Editing a minibinder against the ribonuclease P protein component

Target, ribonuclease P protein component: MAQFQRLKRRADFGRVFRFGRTVGDRYMVLFILSNDGVASRIGFTTQRSAGSAVKRNRIRRRLRALFSLFAENVTPCGDLIILGKKPVLTEDWDRLVHSLHKLLVRAGCLKKQL

Starting binder: QKELEKARIAFEKLVKEQGLDFDTLSLYEVVETFAEMMDQVPNPSDEVKNKFYRLLMAAYDANQ

However plausible they seem, the structures and binding effects described here are computed predictions, not measurements.

1. Problem: The starting binder is the first template, meaning the best design so far. What does p.Val31Ala in its helix 2 do? Solution: The candidate ranks lower and is set aside. Both side chains touch target Phe17 and Phe31, but alanine probably fills the space less well here, and new contacts elsewhere do not compensate.

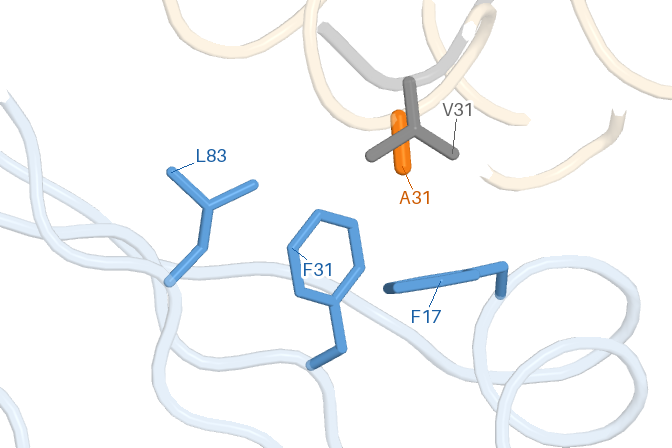
The p.Val31Ala edit, with the old side chain gray, the new one orange, and target Phe17, Phe31 and Leu83 blue. Throughout, dashed lines are the polar contacts of just the one model drawn; the text counts only contacts that most of the models share.

2. Problem: How does p.Leu27Tyr/p.Glu29Asp/p.Val31Glu, all in helix 2, fare? Solution: It ranks far worse, with no reliable binding pose. In the template, Leu27 lies against target Gly14, Phe17 and Arg18, while binder Glu29 pairs with target Arg48. Burying the new Glu31 against the target's phenylalanines could be costly, though no edit is isolated.

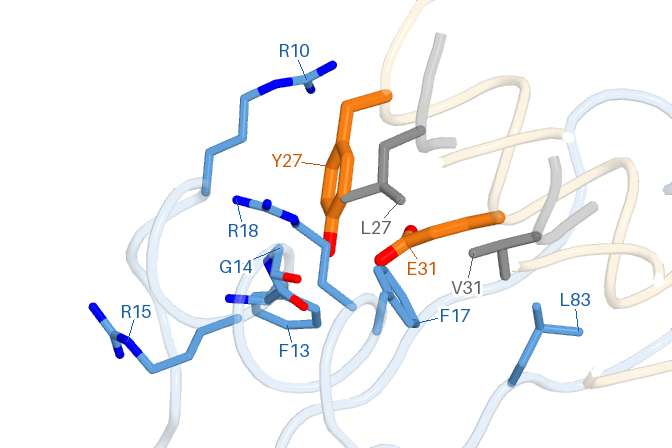
The p.Leu27Tyr/p.Val31Glu edits laid onto the template's pose, near target Gly14, Phe17, Arg18 and Leu83.

3. Problem: What follows from p.Leu27Ala/p.Glu36Asp/p.Asp46His, spanning helices 2 and 3? Solution: Predicted binding is much weaker, and the pose changes. Binder Ala27 loses leucine's packing, and His46 trades a salt bridge with target Arg106 for contacts with target Arg18 and Phe19. Binder Asp36 gains hydrogen bonds to target Arg48 and Ser49, apparently too little to offset the losses.

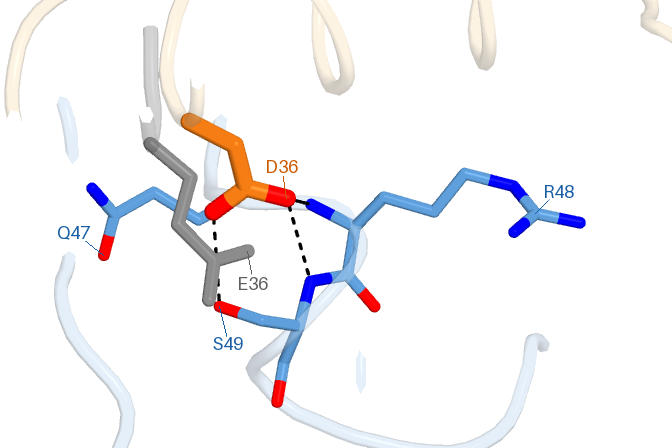
The p.Glu36Asp edit near target Gln47, Arg48 and Ser49, with the template laid onto the candidate's pose.

4. Problem: Where does p.Glu29Asp/p.Met57Tyr rank? Solution: Far lower, and the candidate cannot be placed with confidence. Aspartate shortens the side chain that reaches target Arg48, while tyrosine puts a rigid ring where flexible Met57, in binder helix 3, meets target Arg18. Either could be responsible.

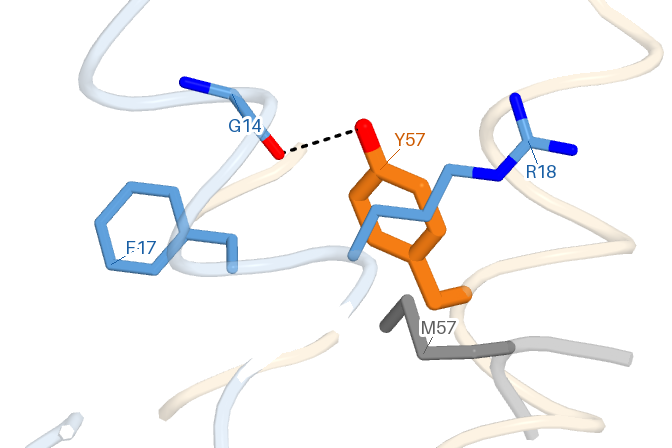
The p.Met57Tyr edit with target Gly14, Phe17 and Arg18.

5. Problem: What is the effect of p.Tyr28Met in helix 2? Solution: The edit is predicted to be helpful, and this candidate becomes the template. Old and new residues both rest on target Phe17. Methionine may adapt better to that ring, but the contacts alone do not explain the gain.

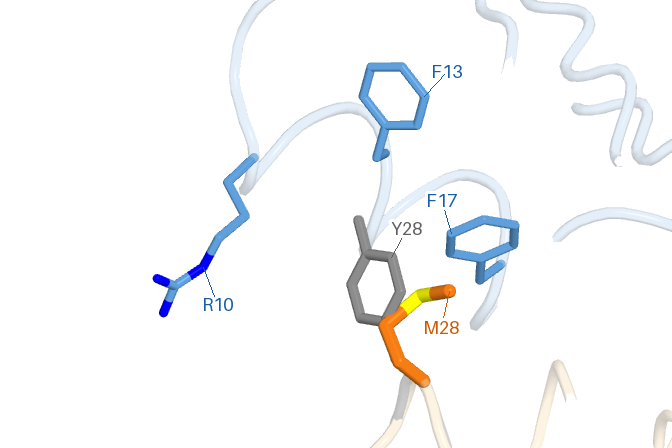
The p.Tyr28Met edit with target Arg10, Phe13 and Phe17.

6. Problem: How does p.Met28Gln at the same position compare? Solution: It ranks about level, so the template keeps Met28. Glutamine exchanges packing on target Phe17 for hydrogen bonds to target Thr45 and the Thr46 backbone, while binder Glu29 and Glu32 gain salt bridges with target Arg48. These polar contacts may balance the lost packing.

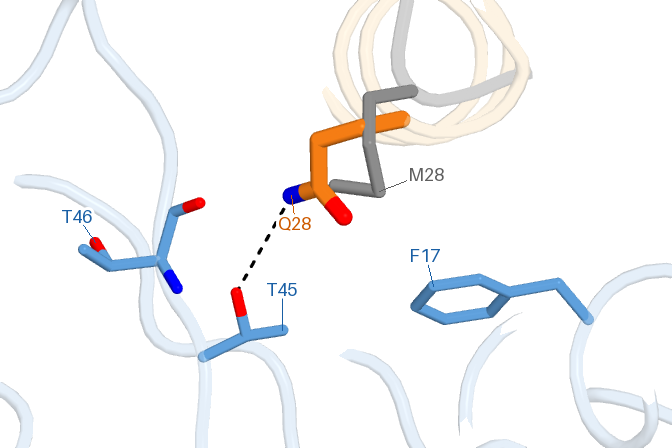
The p.Met28Gln edit with target Phe17, Thr45 and Thr46.

7. Problem: What happens with p.Ala35Ser/p.Lys49Asn/p.Tyr53Glu, across helices 2 and 3? Solution: The candidate is far inferior by the score and has no dependable pose. The template's Ala35 and Lys49 hydrogen-bond to target Lys85 and Gly24, respectively. Its Tyr53 packs against target Phe17, Thr22 and Phe31, so replacing that ring with a charge is a plausible, unproven cause.

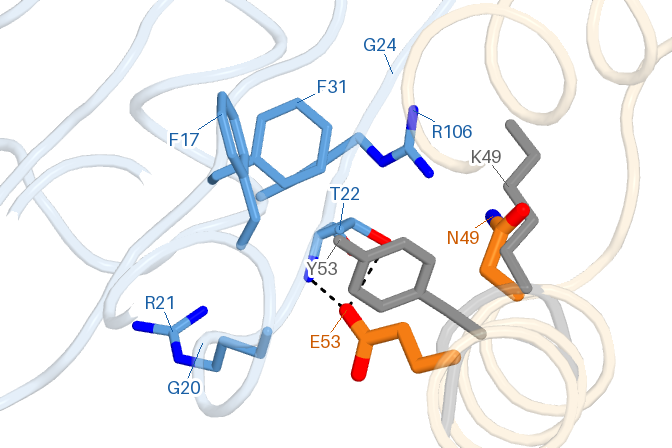
The p.Lys49Asn/p.Tyr53Glu edits with target Phe17, Thr22, Gly24, Phe31 and Arg106.

8. Problem: How does p.Glu36Ser/p.Met57Ile/p.Asp61Glu fare? Solution: It ranks higher, and all three edits enter the template. In binder helix 2, Ser36 hydrogen-bonds to target Gln47, which glutamate only grazes. In helix 3, Ile57 preserves the packing and Glu61 the salt bridge with target Arg18. The new bond may help, but the credit cannot be divided.

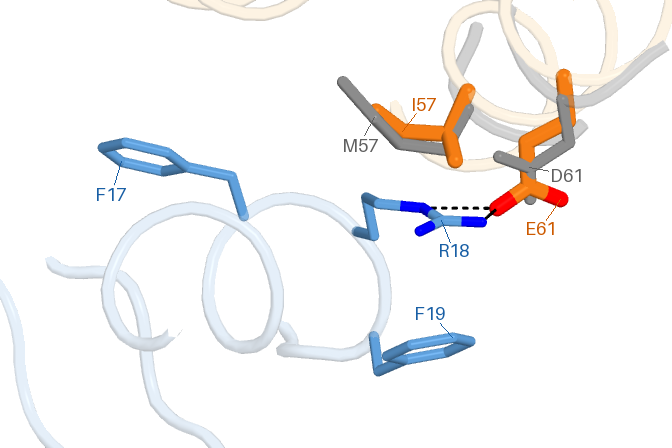
The p.Met57Ile/p.Asp61Glu edits with target Phe17, Arg18 and Phe19.

9. Problem: What does p.Ala35Asp in helix 2 do? Solution: It is predicted to be very harmful, leaving no trustworthy pose. Binder Ala35 sits against target Leu83 and hydrogen-bonds through its backbone to target Lys85. Despite that nearby positive charge, the spot is probably too tight and nonpolar for a carboxylate.

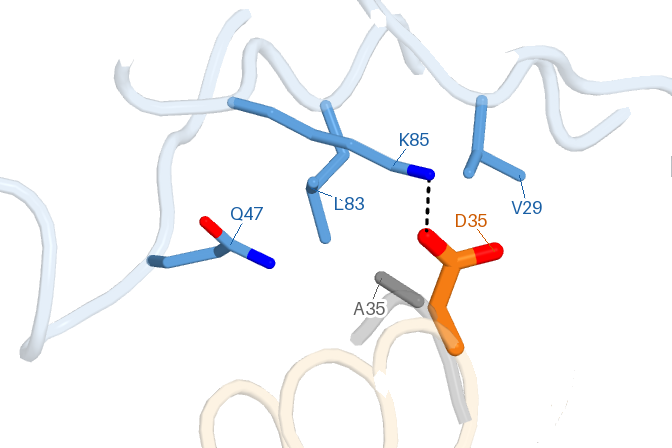
The p.Ala35Asp edit with target Val29, Gln47, Leu83 and Lys85.

10. Problem: Where does p.Met28Gln/p.Tyr60Trp stand? Solution: This candidate ranks worse. Binder Gln28 only brushes target Phe17, Thr45 and Thr46. In binder helix 3, Trp60 skims target Arg18, where tyrosine has no lasting contact. Since glutamine alone is neutral in candidate 6, tryptophan or the combination may be at fault.

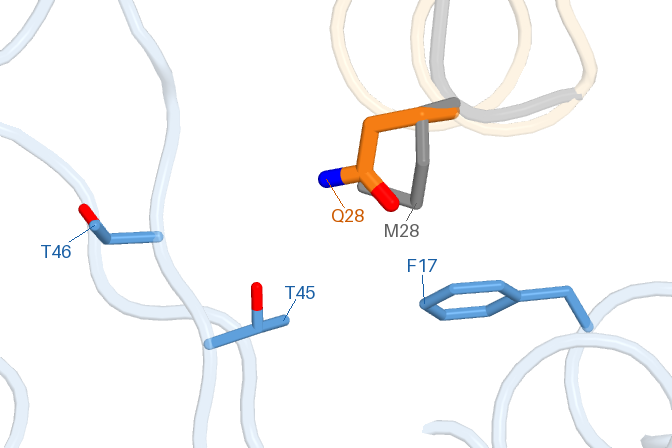
The p.Met28Gln edit beside target Phe17, Thr45 and Thr46.

11. Problem: What comes of p.Phe34Tyr/p.Lys49Phe, in helices 2 and 3? Solution: The candidate is superior by the score and becomes the template. Binder Tyr34 retains the packing on target Thr22 and adds a hydrogen bond to it, as does binder Asn50. Binder Phe49 makes no stable target contact, giving up a bond to target Gly24 but removing a positive charge near target Arg106. Either the added bonds or reduced repulsion could explain the gain.

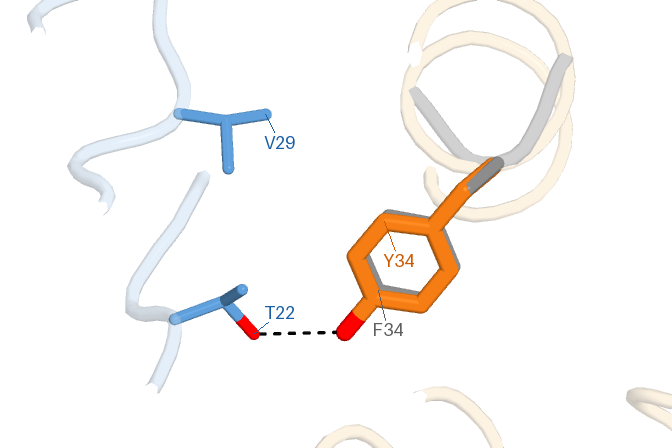
The p.Phe34Tyr edit with target Thr22 and Val29.

12. Problem: How does p.Met28Gln alone behave on this template? Solution: It is predicted to be harmless, with no gain, so Met28 stays. Packing on target Phe17 gives way to glancing contacts, suggesting that this packing is dispensable and that tryptophan contributes to candidate 10's decline.

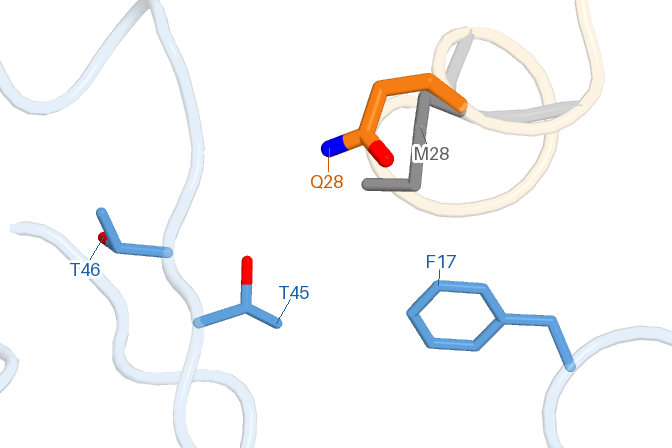
Target Phe17, Thr45 and Thr46 around the p.Met28Gln edit.

13. Problem: What does p.Ala35Leu/p.Asp39Leu in helix 2 do? Solution: Predicted binding is far weaker. Binder Leu35 reaches target Val29 and Leu83, but the hydrogen bond and salt bridge from these two positions to target Lys85 disappear. Bonds to target Gln47 and the binder Glu61 bridge to target Arg18 also go. Extra nonpolar bulk seems a poor exchange for this polar network.

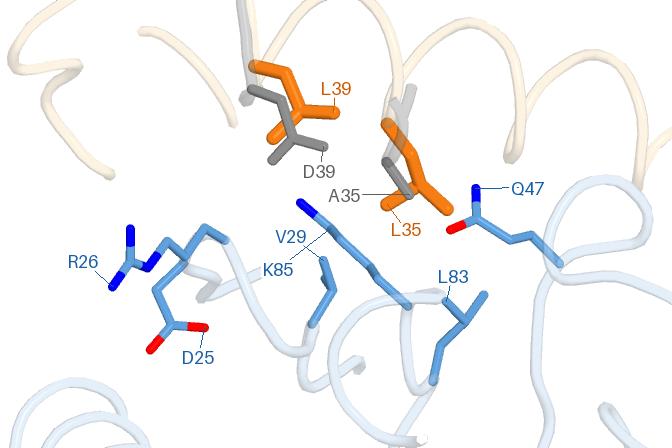
The p.Ala35Leu/p.Asp39Leu edits with target Val29, Gln47, Leu83 and Lys85.

14. Problem: How does p.Val31Ala fare on the current template? Solution: Its rank is essentially unchanged, and valine stays. Alanine again touches target Phe17 and Phe31. The contrast with candidate 1 suggests that the edits adopted since then make a smaller side chain tolerable.

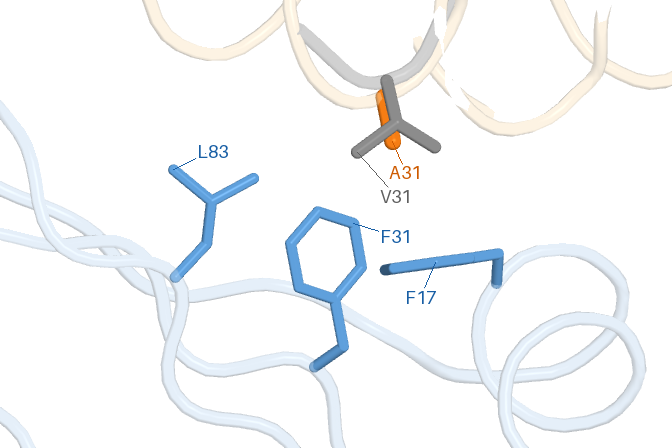
The p.Val31Ala edit with target Phe17, Phe31 and Leu83.

15. Problem: What is the effect of p.Ile57Gln in helix 3? Solution: Predicted binding is about the same, and the template stands. Glutamine still lies along target Arg18 and adds a hydrogen bond to the target Phe17 backbone. That bond may merely repay the cost of removing water from the amide.

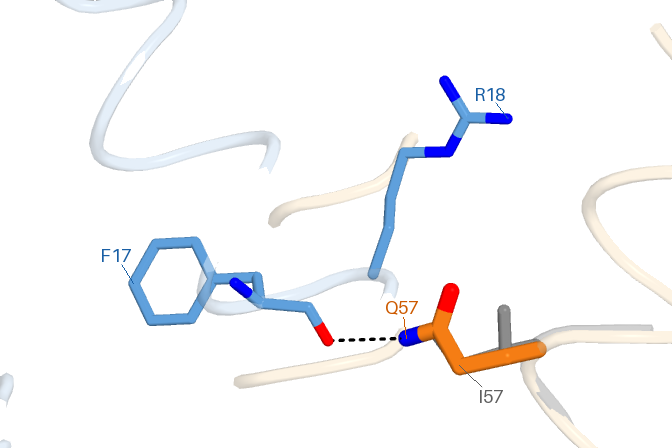
The p.Ile57Gln edit with target Phe17 and Arg18.

16. Problem: Where does p.Leu27Ser/p.Asp39Thr/p.Tyr53Phe rank? Solution: Much lower, with no convincing pose. The edits remove the leucine that covers target Gly14, Phe17 and Arg18, the charge that pairs with target Lys85, and the hydroxyl that bonds to the target Phe17 backbone. Their separate costs are unknown.

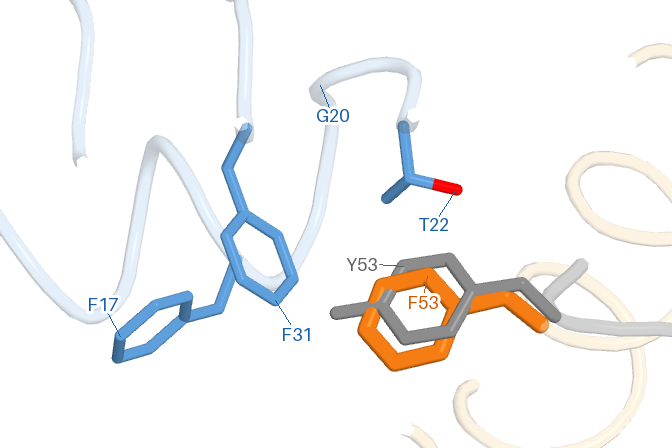
The p.Tyr53Phe edit with target Phe17, Gly20, Thr22 and Phe31.

17. Problem: How does p.Val31Tyr/p.Glu61Arg compare? Solution: It ranks roughly alongside the template and is not adopted. Binder Tyr31 extends its packing to target Leu83, and binder Glu32 gains bonds to target Arg48. However, binder Arg61 replaces a salt bridge with a like charge beside target Arg18, and binder Met28 leaves target Phe17. Gains and losses may cancel.

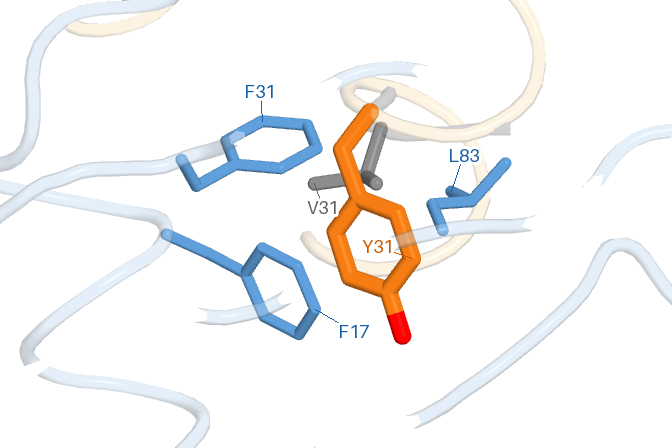
The p.Val31Tyr edit with target Phe17, Phe31 and Leu83.

The best design overall is candidate 11, carrying p.Tyr28Met/p.Phe34Tyr/p.Glu36Ser/p.Lys49Phe/p.Met57Ile/p.Asp61Glu. It ranks far better than the starting binder, and its interface is predicted with confidence.

Final binder: QKELEKARIAFEKLVKEQGLDFDTLSLMEVVETYASMMDQVPNPSDEVFNKFYRLLIAAYEANQ

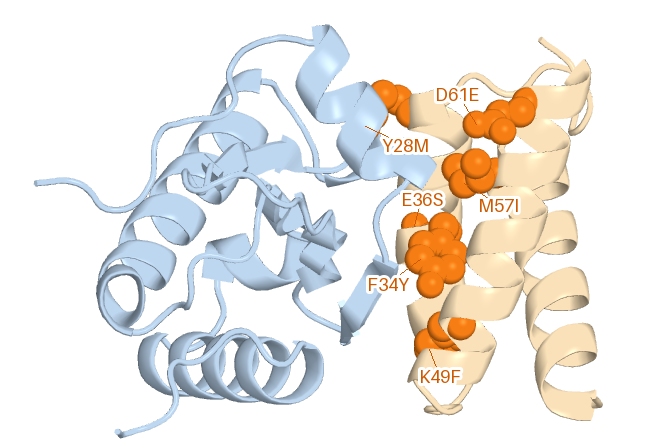
The whole final complex, with the target pale blue, the binder pale orange, and side chains that differ from the start as orange spheres.

Against this target, the predictions favor nonpolar cover for target Phe17 and Phe31, supplied by binder Leu27, Val31 and Tyr53. Every candidate altering Leu27 or Tyr53 ranks far lower, though always with other edits present. Binder position 31 tolerates different sizes in some settings, position 28 takes methionine or glutamine, and position 57 takes isoleucine or glutamine.

Around that core, the predictions favor hydrogen bonds from binder Tyr34 and Asn50 to target Thr22, and from binder Ser36 to target Gln47, along with an uncharged residue at binder position 49. Acidic binder residues 39, 46 and 61 complement target Lys85, Arg106 and Arg18, although the last pairing appears negotiable. Binder position 35 is best left as a small alanine. The changes to avoid are charge or bulk there, acidic side chains at binder positions 31 and 53, and the removal of several established contacts at once.